Engineer: An arginine sits beside a hydrophobic patch on one helix of our target, an RNA polymerase sigma-70 factor from Chitinophagaceae.

The target sequence is: MKSSQFTETQIIDGLKSNDSRVFDYLFNEYYTQLQYFAERLVSNREEAQDIVITVFRKFWNLRENFGTQNNIKAFFYITVRNQCLDYLRYRQRFNEVKKEYESHLLSAEELKGSDHLIIESDLINRIYKEVQKLPNRCREIFILTYFKGLKTKEIATALQISESAVTTQRSLAIKYLKHAFSQEGYVFFCLVLASLEAQRS

The starting minibinder, with three helices, is: MEEEIELLIAFYDISYKIFVDVLKEKGGYSEEEAEKIASELSDELFLEVVFAGGSPELMLEGLKKARKIAEEYIEKNKKKR

This is the structural model for those sequences.
Amino acid sequence: MKSSQFTETQIIDGLKSNDSRVFDYLFNEYYTQLQYFAERLVSNREEAQDIVITVFRKFWNLRENFGTQNNIKAFFYITVRNQCLDYLRYRQRFNEVKKEYESHLLSAEELKGSDHLIIESDLINRIYKEVQKLPNRCREIFILTYFKGLKTKEIATALQISESAVTTQRSLAIKYLKHAFSQEGYVFFCLVLASLEAQRS
Amino acid sequence: MEEEIELLIAFYDISYKIFVDVLKEKGGYSEEEAEKIASELSDELFLEVVFAGGSPELMLEGLKKARKIAEEYIEKNKKKR
């Protein structure tokens, strides 16, 4: 007999009815990928395993309130990531451990820059495609600002232009992108910009 | 990874950053204190949004009220002191 497969409706209903077969299915579906994800962050297999188990316990306490599998998966990744970061901060003896953690992230530059700032989605890809249509200087400055995280002074130095020219070109890029997007794309674009502005303040 | 999941992750991260910013600027919390509080506020807002359905509209509504949520936290805990 083949292993049970659950539809999304069966998963959601099973969670509400305390069906342990649904829990076992979700555990088998997600445990290994979450453990590998956590292990990459904490560089400690035993701690990664403990974190993922703790997250599954937290999930189980909240199980009845989830309405989609995508919401459950987002919860898993956000919660595991945050537990990993809390663990690293707890171990941190101020600057030494934090420096080592940041160095590991930087040494993985062949991945996208700041992973928490760059979202791999169809909507993000649409934003990137519209950015490629910008005039060259606008495009360069937008990418350096919002995808690479450089500050105005750093950009001015790298491109050998004034800080006011950077600000002007960035404003022009925003104007072009606002014109290019539909309502739905504009919502996501605003979410991304709010994240980048909050990080810079 | 699916577009919807990435949008939910972005929503969480954006709201977290808004909470940290407001707690530090208006609440006078240290970076470490603000991050701890923001983590809890972000968890609560995220769960509120996903339990209501997790639509892009709900995420945007959540972001629009994030500053008010942080300001209300500051006022509530200021009165307790």

What are we comparing?

Analyst: Every structure here is computed, and each change in binding reflects how a prediction model rates that variant's interface, not a measurement.

Engineer: What happens with two binder mutations in helix 2, aspartate 43 to valine and valine 50 to tyrosine?

Analyst: The pair is predicted to diminish binding greatly. Asp43 only grazes target Asn82, while Val50 rests against target Asn71 and hydrogen-bonds to it through the backbone. The variant has no reliable pose. Tyrosine may be too bulky, but either mutation could be responsible.

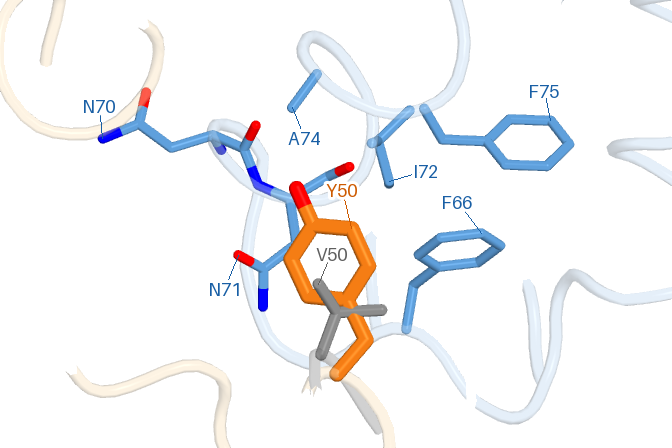
Valine 50 to tyrosine is laid onto the earlier pose, old side chain gray and new orange, with target Phe66, Asn70, Asn71, Ile72, Ala74 and Phe75 in blue. These views use one predicted model apiece and draw its polar contacts as dashes; the description keeps to bonds found in a majority of the models.

Engineer: And leucine 7 to methionine with valine 50 to isoleucine?

Analyst: They come out about level in the prediction. Position 7, in helix 1, trades target Phe188 for Leu191, and Ile50 keeps target Asn71 while adding Phe66 and Phe75. The pose shifts and binder Ile14 loses target Leu191, so gains and losses may cancel.

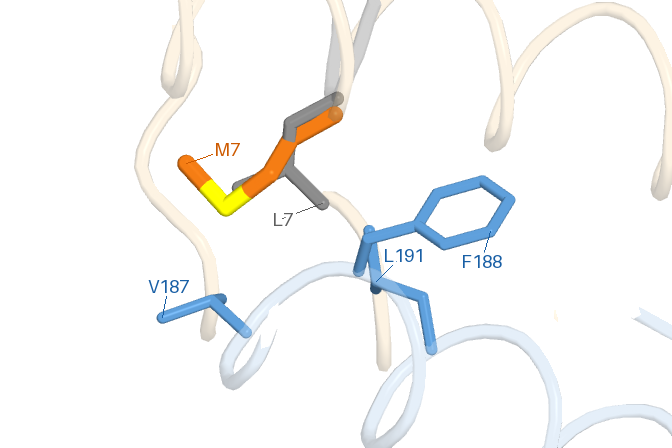
Leucine 7 to methionine appears with target Val187, Phe188 and Leu191.

Engineer: What about glutamate 3 to aspartate with aspartate 21 to alanine?

Analyst: That round comes out behind in the prediction. Neither helix 1 position holds a steady target contact before or after. The pose moves, but the contacts don't explain the loss.

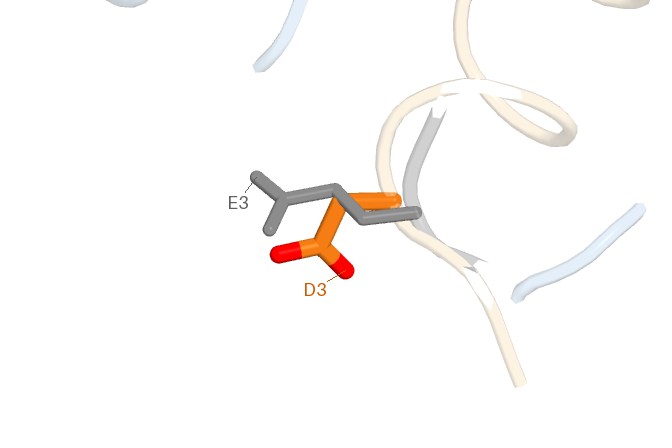
Glutamate 3 to aspartate is shown with the old binder laid onto the new pose and no target residue nearby.

Engineer: And methionine 1 to valine?

Analyst: It is predicted to diminish binding. Neither side chain steadily engages the target from this terminal loop, so the cause is unclear.

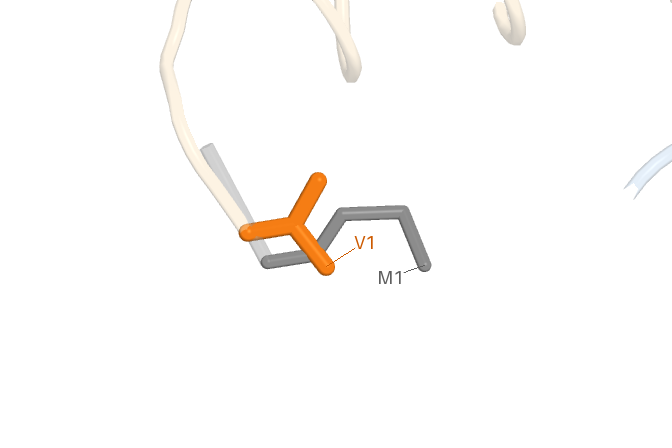
Methionine 1 to valine has no target residue close enough to draw.

Engineer: How does glutamate 35 to valine fare?

Analyst: Predicted binding is essentially unchanged. Glu35, in helix 2, just brushes target Arg89, and valine brushes Arg89 and Glu102. Such glancing contacts probably contribute little in this pose.

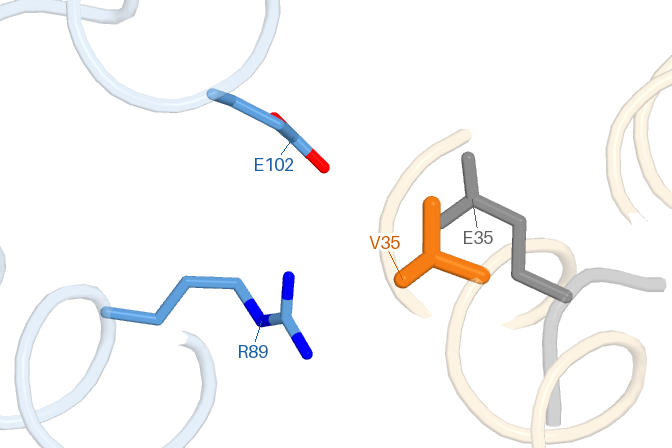
Glutamate 35 to valine appears with target Arg89 and Glu102.

Engineer: What about aspartate 13 to serine with aspartate 21 to asparagine?

Analyst: The prediction puts it far behind, so the starting design remains the running best. Asp13, in helix 1, forms a salt bridge with that target arginine, Arg81, whereas binder Asp21 has no steady partner. The variant cannot be placed with confidence. Losing the charge pair is a plausible cause, though it isn't isolated.

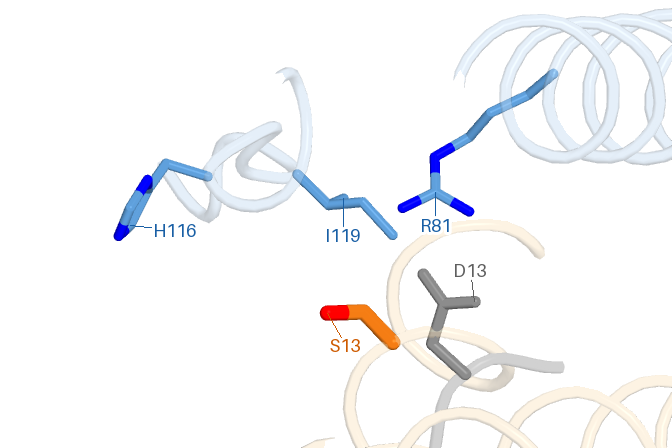
Aspartate 13 to serine is drawn with target Arg81, His116 and Ile119.

Engineer: And methionine 1 to serine with leucine 7 to tyrosine?

Analyst: Together they are predicted to boost binding, and both enter the running best. Like leucine, Tyr7 lies against target Phe188, but it also hydrogen-bonds to the backbone of target Glu184, which leucine's side chain cannot do. Position 1, previously without a partner, grazes target Asn70. The pose shifts, bringing binder Ile14 against target Ile124. A ring with a polar tip may suit this spot, but neither mutation earns sole credit.

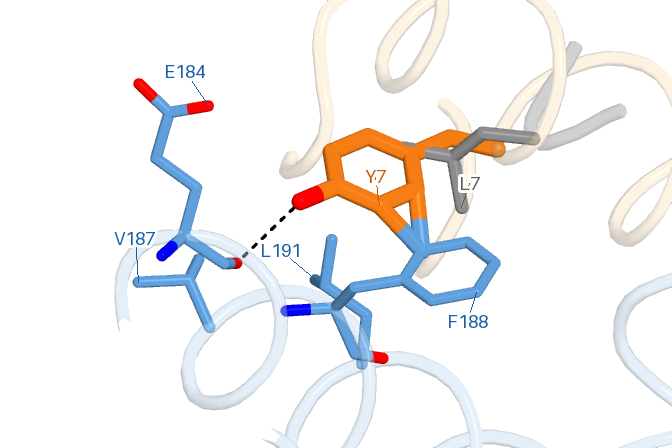
Leucine 7 to tyrosine appears with target Glu184, Val187, Phe188 and Leu191.

Engineer: What comes of glutamate 6 to aspartate with phenylalanine 51 to methionine?

Analyst: They are predicted to diminish binding sharply. Glu6, in helix 1, hardly reaches target Phe188, while Phe51, in helix 2, nestles against target Leu62, Asn65 and Phe66. No dependable pose emerges afterward. Flexible methionine may replace a flat ring poorly, although the shorter acid could also matter.

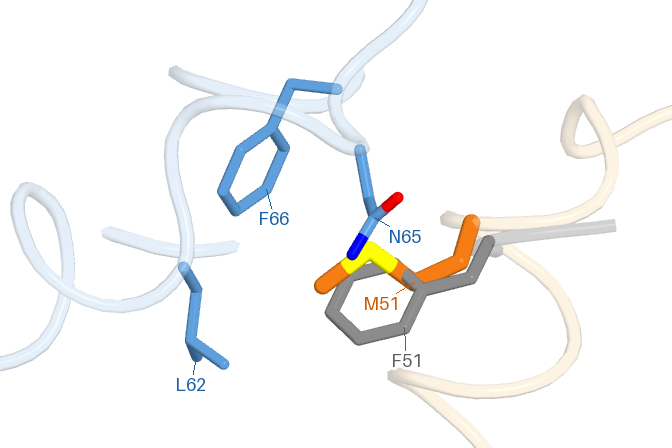
Phenylalanine 51 to methionine is shown with target Leu62, Asn65 and Phe66.

Engineer: And lysine 17 to valine with phenylalanine 51 to glutamine?

Analyst: This pair falls behind in the prediction. Position 17, in helix 1, swaps a hydrogen bond to target Tyr128 for packing against Gln199. Gln51 keeps target Asn65, adding a hydrogen bond between their backbones, but loses Leu62 and Phe66. Binder Leu47 also moves from target Phe75 to Phe66. Both rounds replacing Phe51 suggest its ring matters, though neither changes it alone.

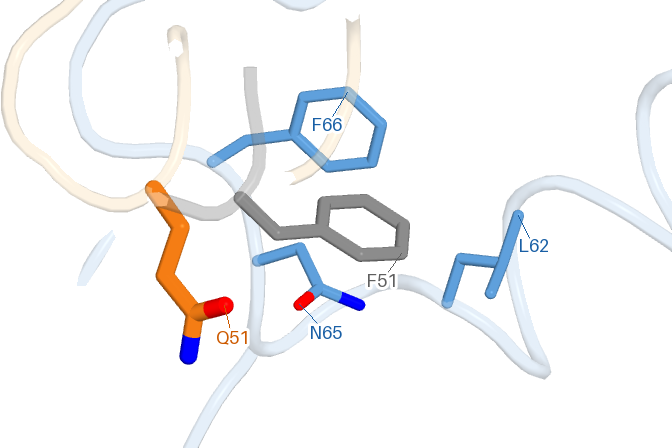
Phenylalanine 51 to glutamine is shown with target Leu62, Asn65 and Phe66.

Engineer: How about isoleucine 9 to serine?

Analyst: Binding is predicted to diminish. Serine keeps this helix 1 position's contact with target Ile78 and adds a hydrogen bond to Arg81. Despite other gains, binder Leu8 and Phe46 lose target Ala74, and binder Tyr12 loses its hydrogen bond to target Asn82. Isoleucine's hydrophobic bulk may help seat the helix.

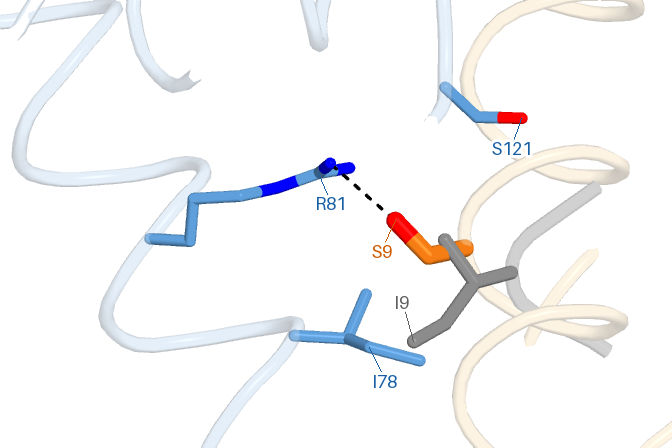
Isoleucine 9 to serine appears with target Ile78, Arg81 and Ser121.

Engineer: And glutamate 3 to proline with isoleucine 9 to valine?

Analyst: They come out behind in the prediction. Glu3 touches target Glu184, placing like charges together, whereas proline has no lasting contact. Val9 still meets target Ile78, but binder Glu4 loses target Asn70. Proline may disturb the helix's start, or valine may be too small.

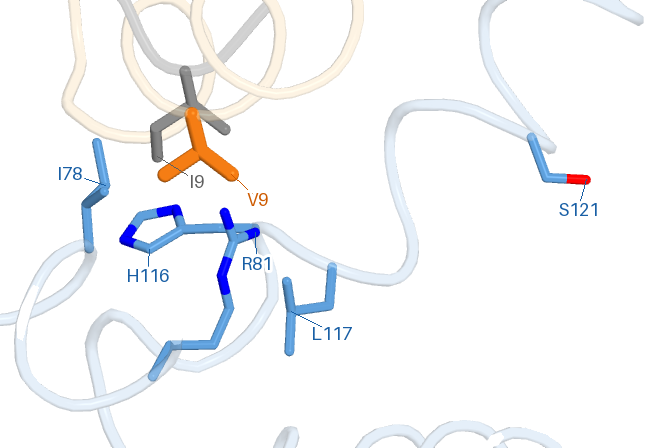
Isoleucine 9 to valine is drawn with target Ile78, Arg81, His116, Leu117 and Ser121.

Engineer: What about valine 50 to leucine?

Analyst: It comes out ahead in the prediction and joins the running best. Valine contacts target Asn71, and leucine reaches Phe75 too. The pose shifts: binder Ile5 and Leu8 gain target Ile78, and binder Ile9 gains target Arg81, while some contacts lapse, including binder Tyr12 with Ile78. Isoleucine also reaches Phe75 in its earlier pairing, without a predicted gain, so leucine's shape and the reseating may matter more than that contact alone.

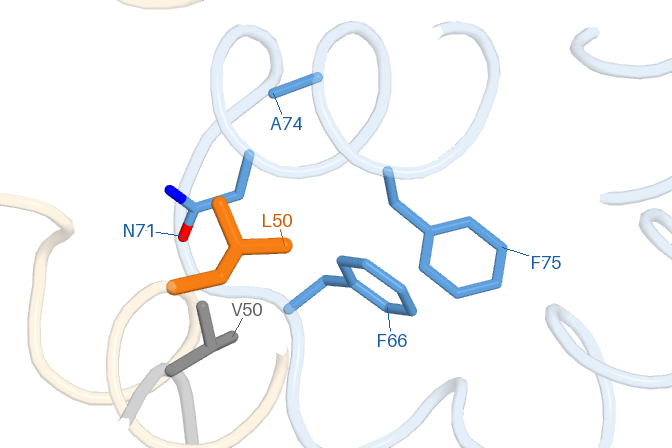
Valine 50 to leucine appears with target Phe66, Asn71, Ala74 and Phe75.

Engineer: And alanine 10 to phenylalanine?

Analyst: The prediction is about even. Ala10, in helix 1, sits against target Phe189, while the ring instead meets Leu123, Leu191 and Val192. There seems to be room for bulk, but no clear reward.

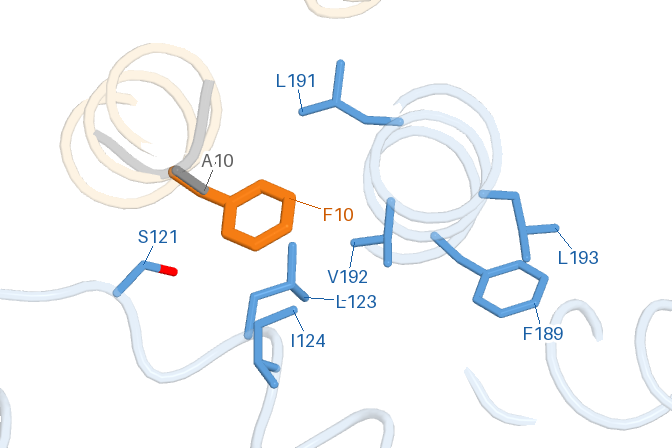
Alanine 10 to phenylalanine is shown with target Ser121, Leu123, Ile124, Phe189, Leu191, Val192 and Leu193.

Engineer: How do glutamate 4 to serine and serine 39 to histidine fare?

Analyst: Predicted binding stays much the same. In helix 1, Glu4 skims target Asn70 and Tyr186, while serine hydrogen-bonds to Asn70. In helix 2, position 39 exchanges a hydrogen bond to target Asp86 for packing against Asn82 and Asp86. The effects may offset each other.

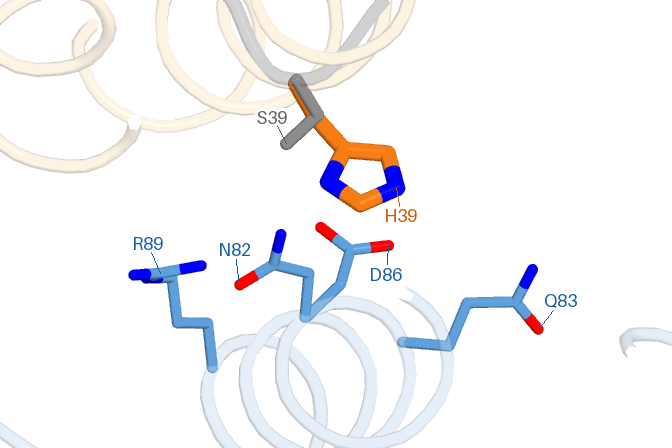
Serine 39 to histidine appears with target Asn82, Gln83, Asp86 and Arg89.

Engineer: And isoleucine 14 to leucine?

Analyst: It roughly ties with the running best in the prediction and isn't kept. Both side chains reach target Leu193 from helix 1, and leucine adds Leu196. This hydrophobic surface apparently accepts either shape.

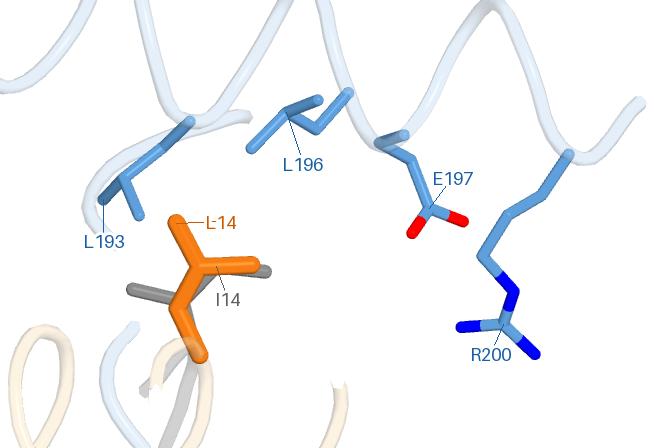
Isoleucine 14 to leucine is drawn with target Leu193, Leu196, Glu197 and Arg200.

Engineer: Which design is best overall?

Analyst: The one carrying methionine 1 to serine, leucine 7 to tyrosine and valine 50 to leucine. It comes out far ahead of the start in the prediction, with a confidently modelled interface.

Its sequence is: SEEEIEYLIAFYDISYKIFVDVLKEKGGYSEEEAEKIASELSDELFLEVLFAGGSPELMLEGLKKARKIAEEYIEKNKKKR

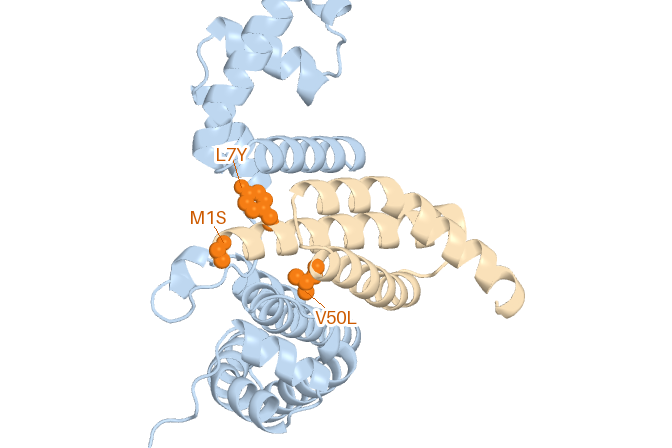
The final complex shows the target in pale blue, the binder in pale orange and the side chains that differ from the start as orange spheres.

Engineer: So what does this target want from a binder?

Analyst: The predictions favor covering two hydrophobic surfaces. On one, binder Ile5, Leu8, Ile9 and Phe46 gather around target Ile78, binder Leu47 and Leu50 cover target Phe75, and binder Phe51 meets target Leu62 and Phe66. Single mutations support isoleucine over serine at 9 and leucine over valine at 50, while paired ones suggest a ring at 51.

On the other, binder Tyr7, Ala10, Phe11 and hydrophobic side chains from helix 3 surround target Phe189, with Tyr7 also reaching target Leu123 and Tyr186. Binder position 10 tolerates a ring, and 14 takes isoleucine or leucine. Along the polar stretch, binder Asp13 pairs with target Arg81, so an acid there looks worth keeping.

The predictions disfavor shrinking position 9 and, less certainly, losing the acid at 13, losing the ring at 51 or putting tyrosine at 50. They do not reliably reward extra contacts alone.